# Editing a minibinder against a Stephania TF-B3 domain-containing protein

The target is a TF-B3 domain-containing protein from Stephania, or possibly one domain of it.

Target sequence: MAETNYQGLLGEPDMPNRMRRAIDKLAINDENPTWVGSKKVLGNDSKVRLGRLVLPGESKLDELLRAEEKGRSVYTKMVDGDGEVWELDFNYWPSLKRYVFKREWAKILKKFGVETGWIVQIWCFRSTQNKPCFGVNVVNPLVNQNF

Starting binder: MSKKELEELFRKRARKRLKEAHEKIKEKYKDELSEEELQKIYDEIVENSFKNPPYEELKTEEDVQYMVDLYEEVYFEEAEKKIRKILAAR

This is the structural model for those sequences.
Amino acid sequence: MAETNYQGLLGEPDMPNRMRRAIDKLAINDENPTWVGSKKVLGNDSKVRLGRLVLPGESKLDELLRAEEKGRSVYTKMVDGDGEVWELDFNYWPSLKRYVFKREWAKILKKFGVETGWIVQIWCFRSTQNKPCFGVNVVNPLVNQNF
Amino acid sequence: MSKKELEELFRKRARKRLKEAHEKIKEKYKDELSEEELQKIYDEIVENSFKNPPYEELKTEEDVQYMVDLYEEVYFEEAEKKIRKILAAR
């Protein structure tokens, strides 16, 4: 029986090359994206109708955001693993103390056929307008294990 | 169901689910934290969780169920975080 290598997917992975190239076109100067973390896709995250991904509370986002950005919502962009750019409503839910990706997260679900149990890998970078933007890669742990 | 009815259903189900989650946390940490310490953690999380729920997300009863599940998940994460912080400070 093949075991899912979930633990190997929790650490910082190599960013997909197409994502890196797309981020380089959007990012301010030569700033490298910063690893935020990974999340296992839950039932809430995988429903196209809900159209949202709830980020974990232990993410490093509060360390990466400016003081005026913490606990706030902003319209921005995210880049998927193929380098495609999507509109993102980067939202905050105070009652849950959680950041949430909304707006076009549903399109990523549809594009990749994301299911419960998949892993979302998240990076943060600054746009040329100095907004927080994200790289978002989705991985099916049952298809690919570490090389 | 009306919006008000969905909000009431959500509060009822979420409060029940968080009480059940609290019992699980109490059992897990009964030898490491006092019942008073664990109750304080529960009270803090629950107070914040119901201050301003994202009621606009509740359009159907199915939405209520998903939000209740999310509240439970967040409760466990927040409780474990608070507990780890207390134990690390000892």
């Amino acid at each position: 029986m093949a075991e899912t290598n979930y633990q190997g997917l929790l650490g910082e992975p190599d960013m997909p090359n197409r994502m890196r190239r797309a981020i380089d076109k959007l990012a301010i100067n030569d700033e490298n994206p910063t690893w935020v973390g990974s999340k296992k896709v839950l039932g809430n995250d995988s429903k196209v109708r809900l159209g949202r991904l709830v980020l974990p509370g232990e993410s490093k986002l509060d360390e990466l955001l400016r003081a005026e950005e913490k606990g706030r919502s902003v319209y921005t962009k995210m880049v998927d693993g193929d380098g495609e750019v999507w509109e993102l409503d980067f939202n905050y839910w105070p009652s849950l103390k959680r950041y949430v990706f909304k707006r076009e997260w549903a399109k990523i679900l549809k594009k990749f056929g994301v299911e419960t149990g998949w892993i979302v890998q998240i990076w943060c970078f600054r746009s040329t307008q100095n907004k927080p933007c994200f790289g978002v890669n989705v991985v099916n742990p049952l298809v690919n294990q570490n090389f | 169901m009306s919006k008000k009815e969905l909000e009431e259903l959500f509060r009822k189900r979420a409060r029940k689910r968080l009480k059940e989650a609290h019992e699980k946390i109490k059992e897990k940490y009964k030898d490491e934290l006092s019942e008073e310490e664990l109750q304080k953690i529960y009270d803090e999380i629950v107070e914040n969780s119901f201050k301003n729920p994202p009621y606009e997300e509740l359009k159907t009863e199915e939405d209520v169920q998903y939000m209740v599940d999310l509240y439970e998940e967040v409760y466990f994460e927040e409780a474990e975080k608070k507990i780890r912080k207390i134990l690390a400070a000892r």

All structures and binding outcomes here were computed, not measured.

## 1. Y66A

Y66A was predicted to bind more strongly than the starting design and was kept. Tyr66, in binder helix 3, had lain against the target's Lys47 and Leu50 and hydrogen-bonded to Asn44 through its backbone. Alanine retained only the Leu50 contact, while binder Asp69 picked up Asn44. The ring may have been too bulky for this spot.

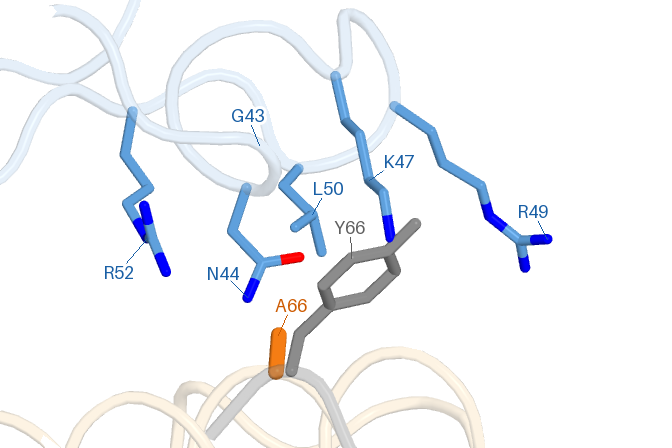
Y66A near target Asn44, Lys47 and Leu50, with the old side chain gray, the new one orange and target residues blue. These views use one predicted model apiece and draw its polar contacts as dashes; some don't hold up in repeat predictions, and the text doesn't count them.

## 2. M67I+D69E+Y71E

Under M67I+D69E+Y71E, predicted affinity went down. These helix 3 positions kept their respective target partners, Trp93, Asn44 and Leu96, but binder Glu78 switched from Arg98 to Lys97. Putting a charge against hydrophobic Leu96 may have been costly, though Y71E was not tested alone.

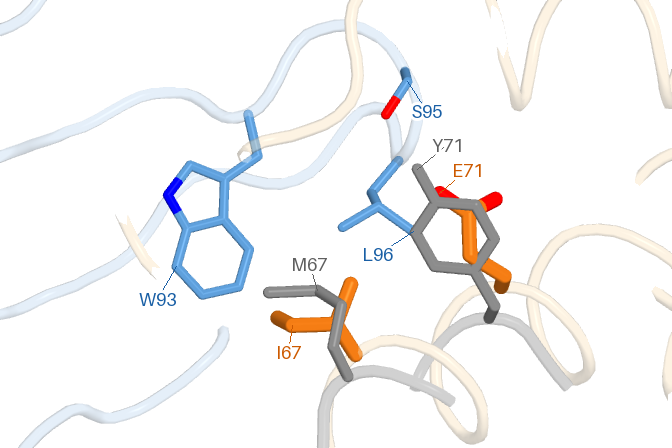
Y71E and M67I with target Trp93, Ser95 and Leu96.

## 3. S49H+A66Y+Y71I

Variant S49H+A66Y+Y71I was modelled as a severely compromised binder. It could not be placed reliably on the target, so contacts offered no explanation. It restored the tyrosine whose removal had helped, but also changed Ser49 in helix 2, which had grazed target Ser95, and Tyr71, which had rested on target Leu96.

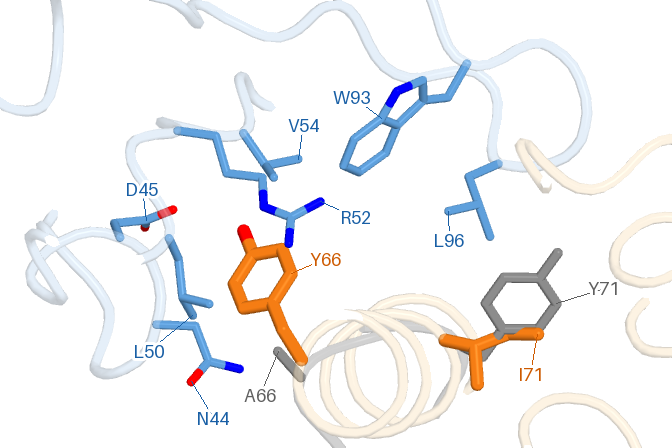
A66Y and Y71I with target Asn44, Leu50, Trp93 and Leu96.

## 4. E57Y

For this binder, E57Y hindered predicted binding. Glu57, in the loop before helix 3, had leaned on target Trp93 and formed a salt bridge with Lys102. Tyrosine still touched Trp93 and hydrogen-bonded to Asn91 and Lys102, but binder Pro54 lost its Trp93 contact. Neutral hydrogen bonds apparently could not make up for the charge pair and the disturbed packing.

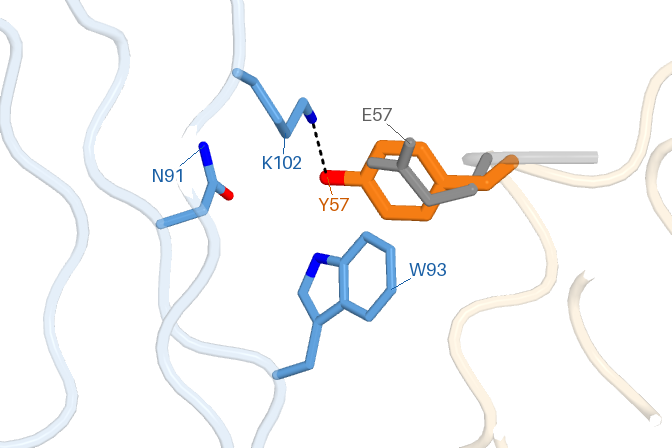
E57Y with target Asn91, Trp93 and Lys102.

## 5. E62Q+A66V+E78K

E62Q+A66V+E78K was likely a major setback. At opposite ends of the helix 3 contact surface, Gln62 gave up the salt bridge to target Arg49 and Lys78 the one to Arg98. Val66 added packing against Asn44, while binder Asp69 lost its hydrogen bond there. Removing acids that faced arginines was a plausible cause, though the edits were not separated.

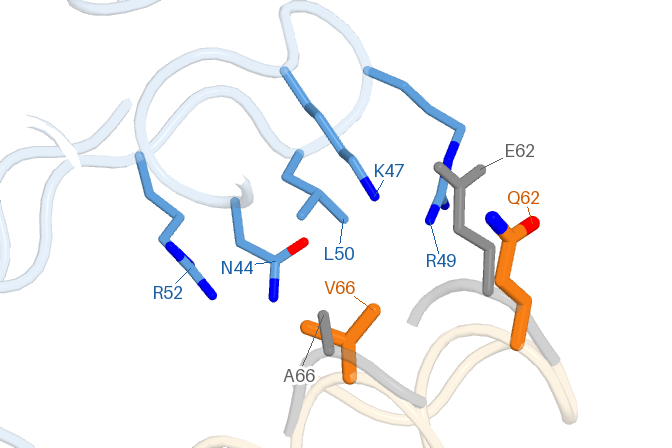
A66V and E62Q with target Asn44, Arg49 and Leu50.

## 6. N52I+E57Q+Y71A

With N52I+E57Q+Y71A, computed binding was far weaker than for the best design so far, still Y66A. Ile52, in the binder's loop, preserved a backbone hydrogen bond to target Ser95. Gln57 stayed on Trp93 but lost the Lys102 salt bridge, and Ala71 no longer reached Leu96. Either loss could have contributed.

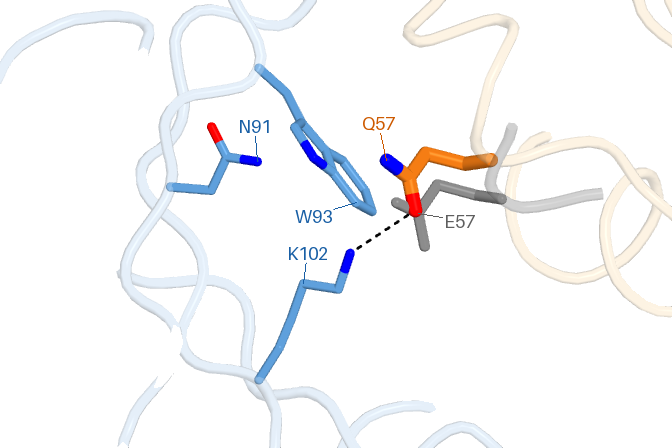
E57Q with target Asn91, Trp93 and Lys102.

## 7. E57A+L70F+E78Q

Under E57A+L70F+E78Q, predicted affinity fell sharply. No dependable bound structure emerged, so only the old contacts offered clues. The edits removed the acids paired with target Lys102 and Arg98 and enlarged Leu70, which had nestled against Val54, Trp93 and Leu96 in mid-helix 3. Phenylalanine may not have fitted there.

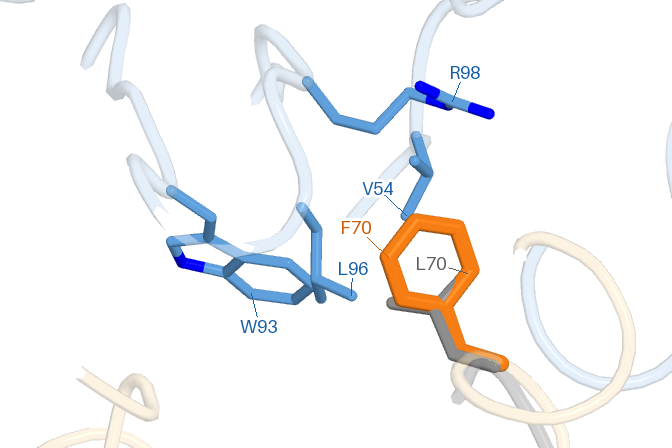
L70F with target Val54, Trp93, Leu96 and Arg98.

## 8. Y42H+N48Q+A66D

Variant Y42H+N48Q+A66D was modelled as an improved binder and became the best design so far. Asp66 kept alanine's contact with target Leu50, added salt bridges to Lys47 and Arg49, and hydrogen-bonded to Asn44 through its backbone. A short acid looked well matched to this basic patch. Binder Glu57 also regained a salt bridge to Arg52 that had vanished with Y66A.

In helix 2, position 48 moved its hydrogen bond from the backbone of target Ser95 to that of Pro94 and now lay against Lys97. Position 42 had no lasting target contact before or after. The gain belonged to the edits as a set.

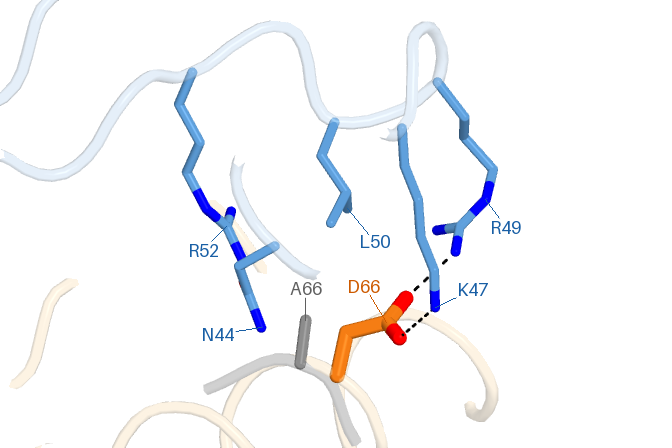
A66D with target Asn44, Lys47, Arg49 and Leu50.

## 9. D66Y+E73F+E77D

D66Y+E73F+E77D hindered binding in the prediction. Tyr66 packed against target Asn44, Leu50 and Arg52 but gave up the salt bridges to Lys47 and Arg49. Further along helix 3, Phe73 sat more fully on Leu42 than glutamate had, and Asp77 remained paired with Arg98. The result was consistent with charge serving better than bulk at position 66.

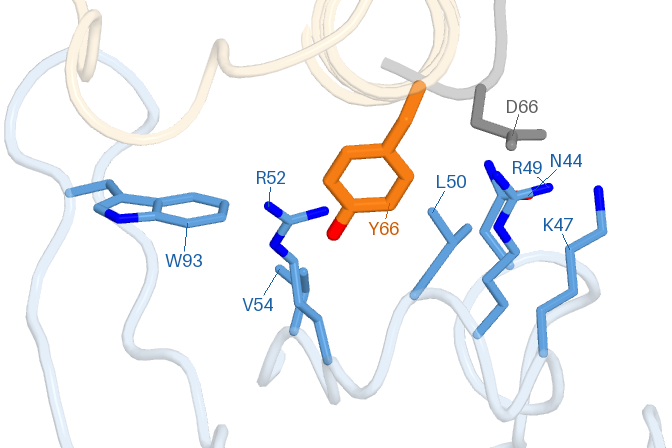
D66Y with target Asn44, Lys47, Arg49, Leu50 and Arg52.

## 10. E62K

E62K was likely a wash and was not kept. Lysine still packed against target Arg49, but the salt bridge became a close approach of like charges. Binder Asp63 and Asp66 also paired with that arginine, which may have made Glu62 dispensable. In hindsight, E62Q was a less likely culprit in variant 5.

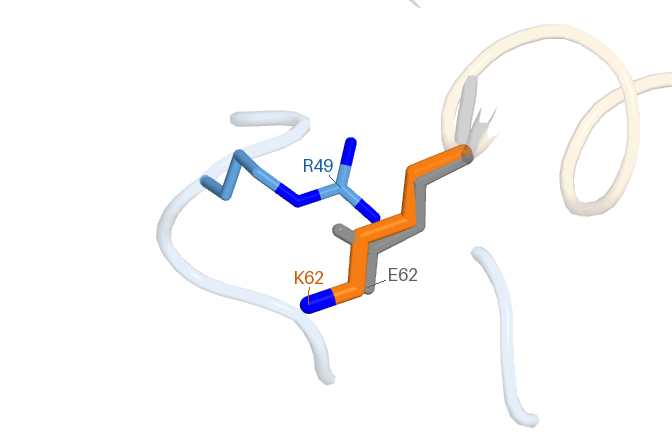
E62K beside target Arg49.

## 11. Q48A+E57D+M67K

Predicted binding of Q48A+E57D+M67K was much weaker than that of the best design so far. Ala48 lost target Pro94 and Lys97. Asp57 kept its charge but, probably for lack of reach, no longer engaged Arg52, Lys102 or Trp93. Lys67 only brushed the tryptophan that methionine had packed against, and binder Pro54 left it too. Uncovering Trp93 may have explained much of the drop.

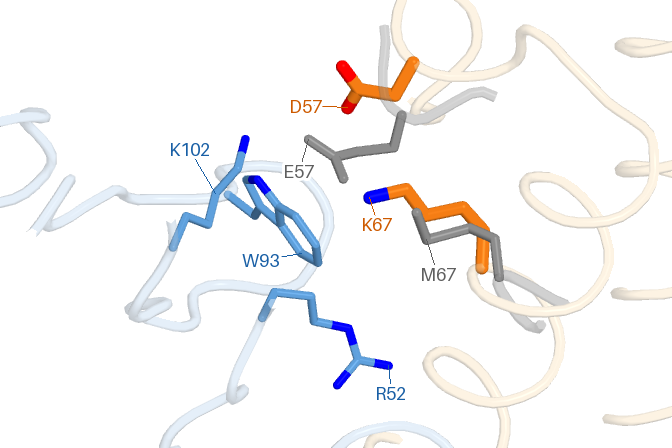
E57D and M67K with target Arg52, Trp93 and Lys102.

## 12. Q48G

Under Q48G, predicted affinity held steady, and Gln48 stayed in the design. Glycine gave up the hydrogen bond to target Pro94 and the packing on Lys97, merely skimming Ser95. Those contacts therefore seemed optional. That pointed indirectly to A66D as the useful edit in variant 8, and to E57D or M67K as the harmful ones in variant 11.

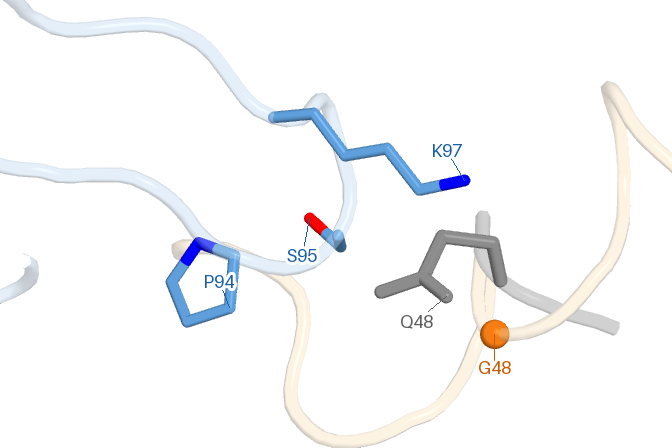
Q48G with target Pro94, Ser95 and Lys97.

## 13. P54V+L70E+E77K

Variant P54V+L70E+E77K was modelled as a much poorer binder. Its position on the target shifted, although Val54 in the binder's loop still touched target Trp93. Glu70 left Trp93 and paired with Lys39, at the price of approaching acidic Asp45. Lys77 lost the Arg98 salt bridge, and binder Glu57 lost Lys102. A charge on the hydrophobic patch and a lysine facing arginine could both have driven the shift.

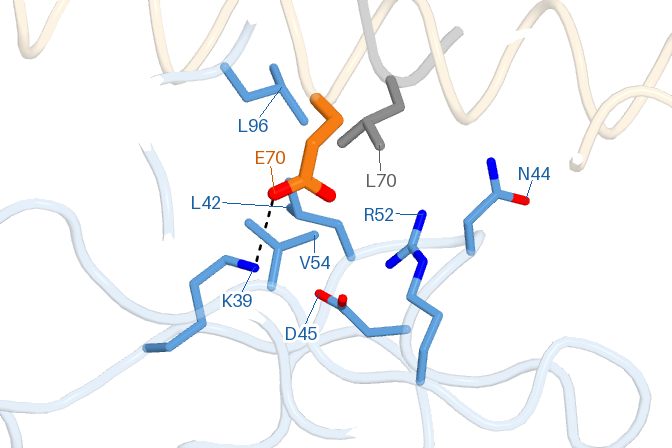
L70E with target Lys39, Leu42, Asp45, Val54 and Leu96.

## 14. K81E

For this binder, K81E was predicted to be binding-neutral and was not adopted. Lys81, late in helix 3, had hardly touched target Glu58. Glutamate lay against it despite the like charge, and binder Arg84 lost its salt bridge there. This edge of the interface appeared to matter little.

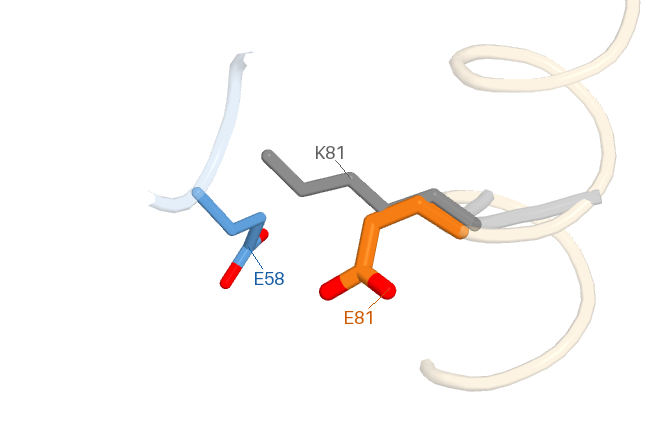
K81E beside target Glu58.

## 15. K81Y

K81Y was likely a wash as well, so Lys81 remained. Tyrosine packed against target Glu58, the salt bridge from binder Arg84 again disappeared, and binder Glu78 gained one to Lys97. With a base, an acid and an aromatic faring alike, position 81 seemed permissive.

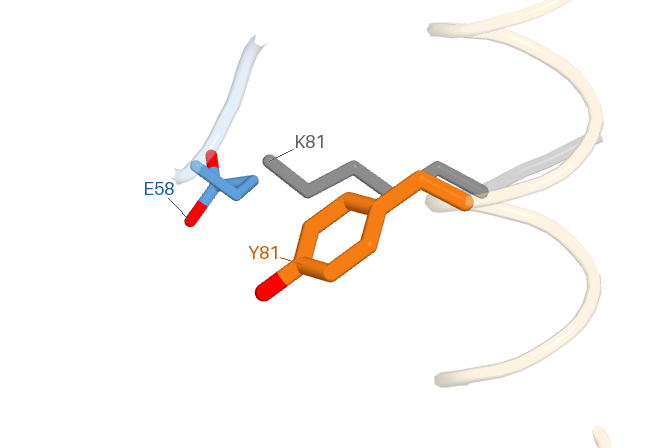
K81Y beside target Glu58.

## 16. D63N+E73Y+V74A

D63N+E73Y+V74A was computed to bind far more weakly than the best design so far. In helix 3, Asn63 lost the salt bridge to target Arg49, and Ala74 scarcely reached Leu96 and Arg98, where valine had packed. Binder Asp66 also lost Lys47, and Glu57 lost Arg52. Tyr73 settled on Leu42, but that apparently could not offset thinner packing and weaker charge pairing.

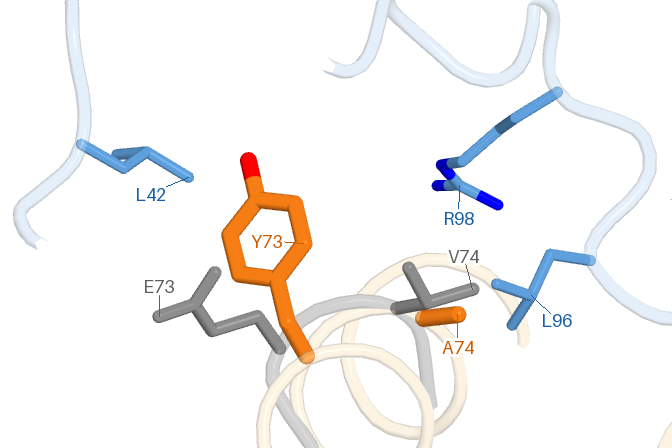
V74A and E73Y with target Leu42, Leu96 and Arg98.

## What this target wants from a binder

The best design overall was variant 8, carrying Y42H+N48Q+Y66D relative to the start. It was predicted to bind far better than the starting design, with a confidently modelled interface.

Final binder: MSKKELEELFRKRARKRLKEAHEKIKEKYKDELSEEELQKIHDEIVEQSFKNPPYEELKTEEDVQDMVDLYEEVYFEEAEKKIRKILAAR

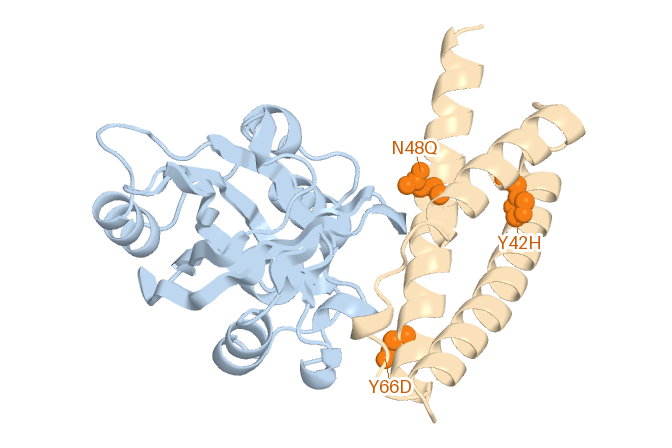
The final complex, with the target pale blue, the binder pale orange and side chains that differ from the start as orange spheres.

The predictions favored a hydrophobic center flanked by acids. Binder Pro54, Met67, Leu70, Tyr71 and Val74 together covered target Val54, Trp93 and Leu96. Variants that put charges here, or cut Tyr71 or Val74 to alanine, fared worse, though always alongside other edits.

Around that center, the predictions favored glutamate at binder position 57, long enough to reach target Arg52 and Lys102 while lying on Trp93. They favored a small residue over tyrosine at 66, with aspartate facing target Lys47 and Arg49 in the best design. Keeping Asp63 opposite target Arg49, and acids at 77 and 78 opposite Arg98, was also favored, on evidence from combined edits. Binder positions 48, 62 and 81 tolerated the single edits tried.

By these predictions, the things to avoid were uncovering target Trp93 or Leu96, pointing lysines at Arg98, and trading the acids at binder positions 57 and 66 for aromatic bulk.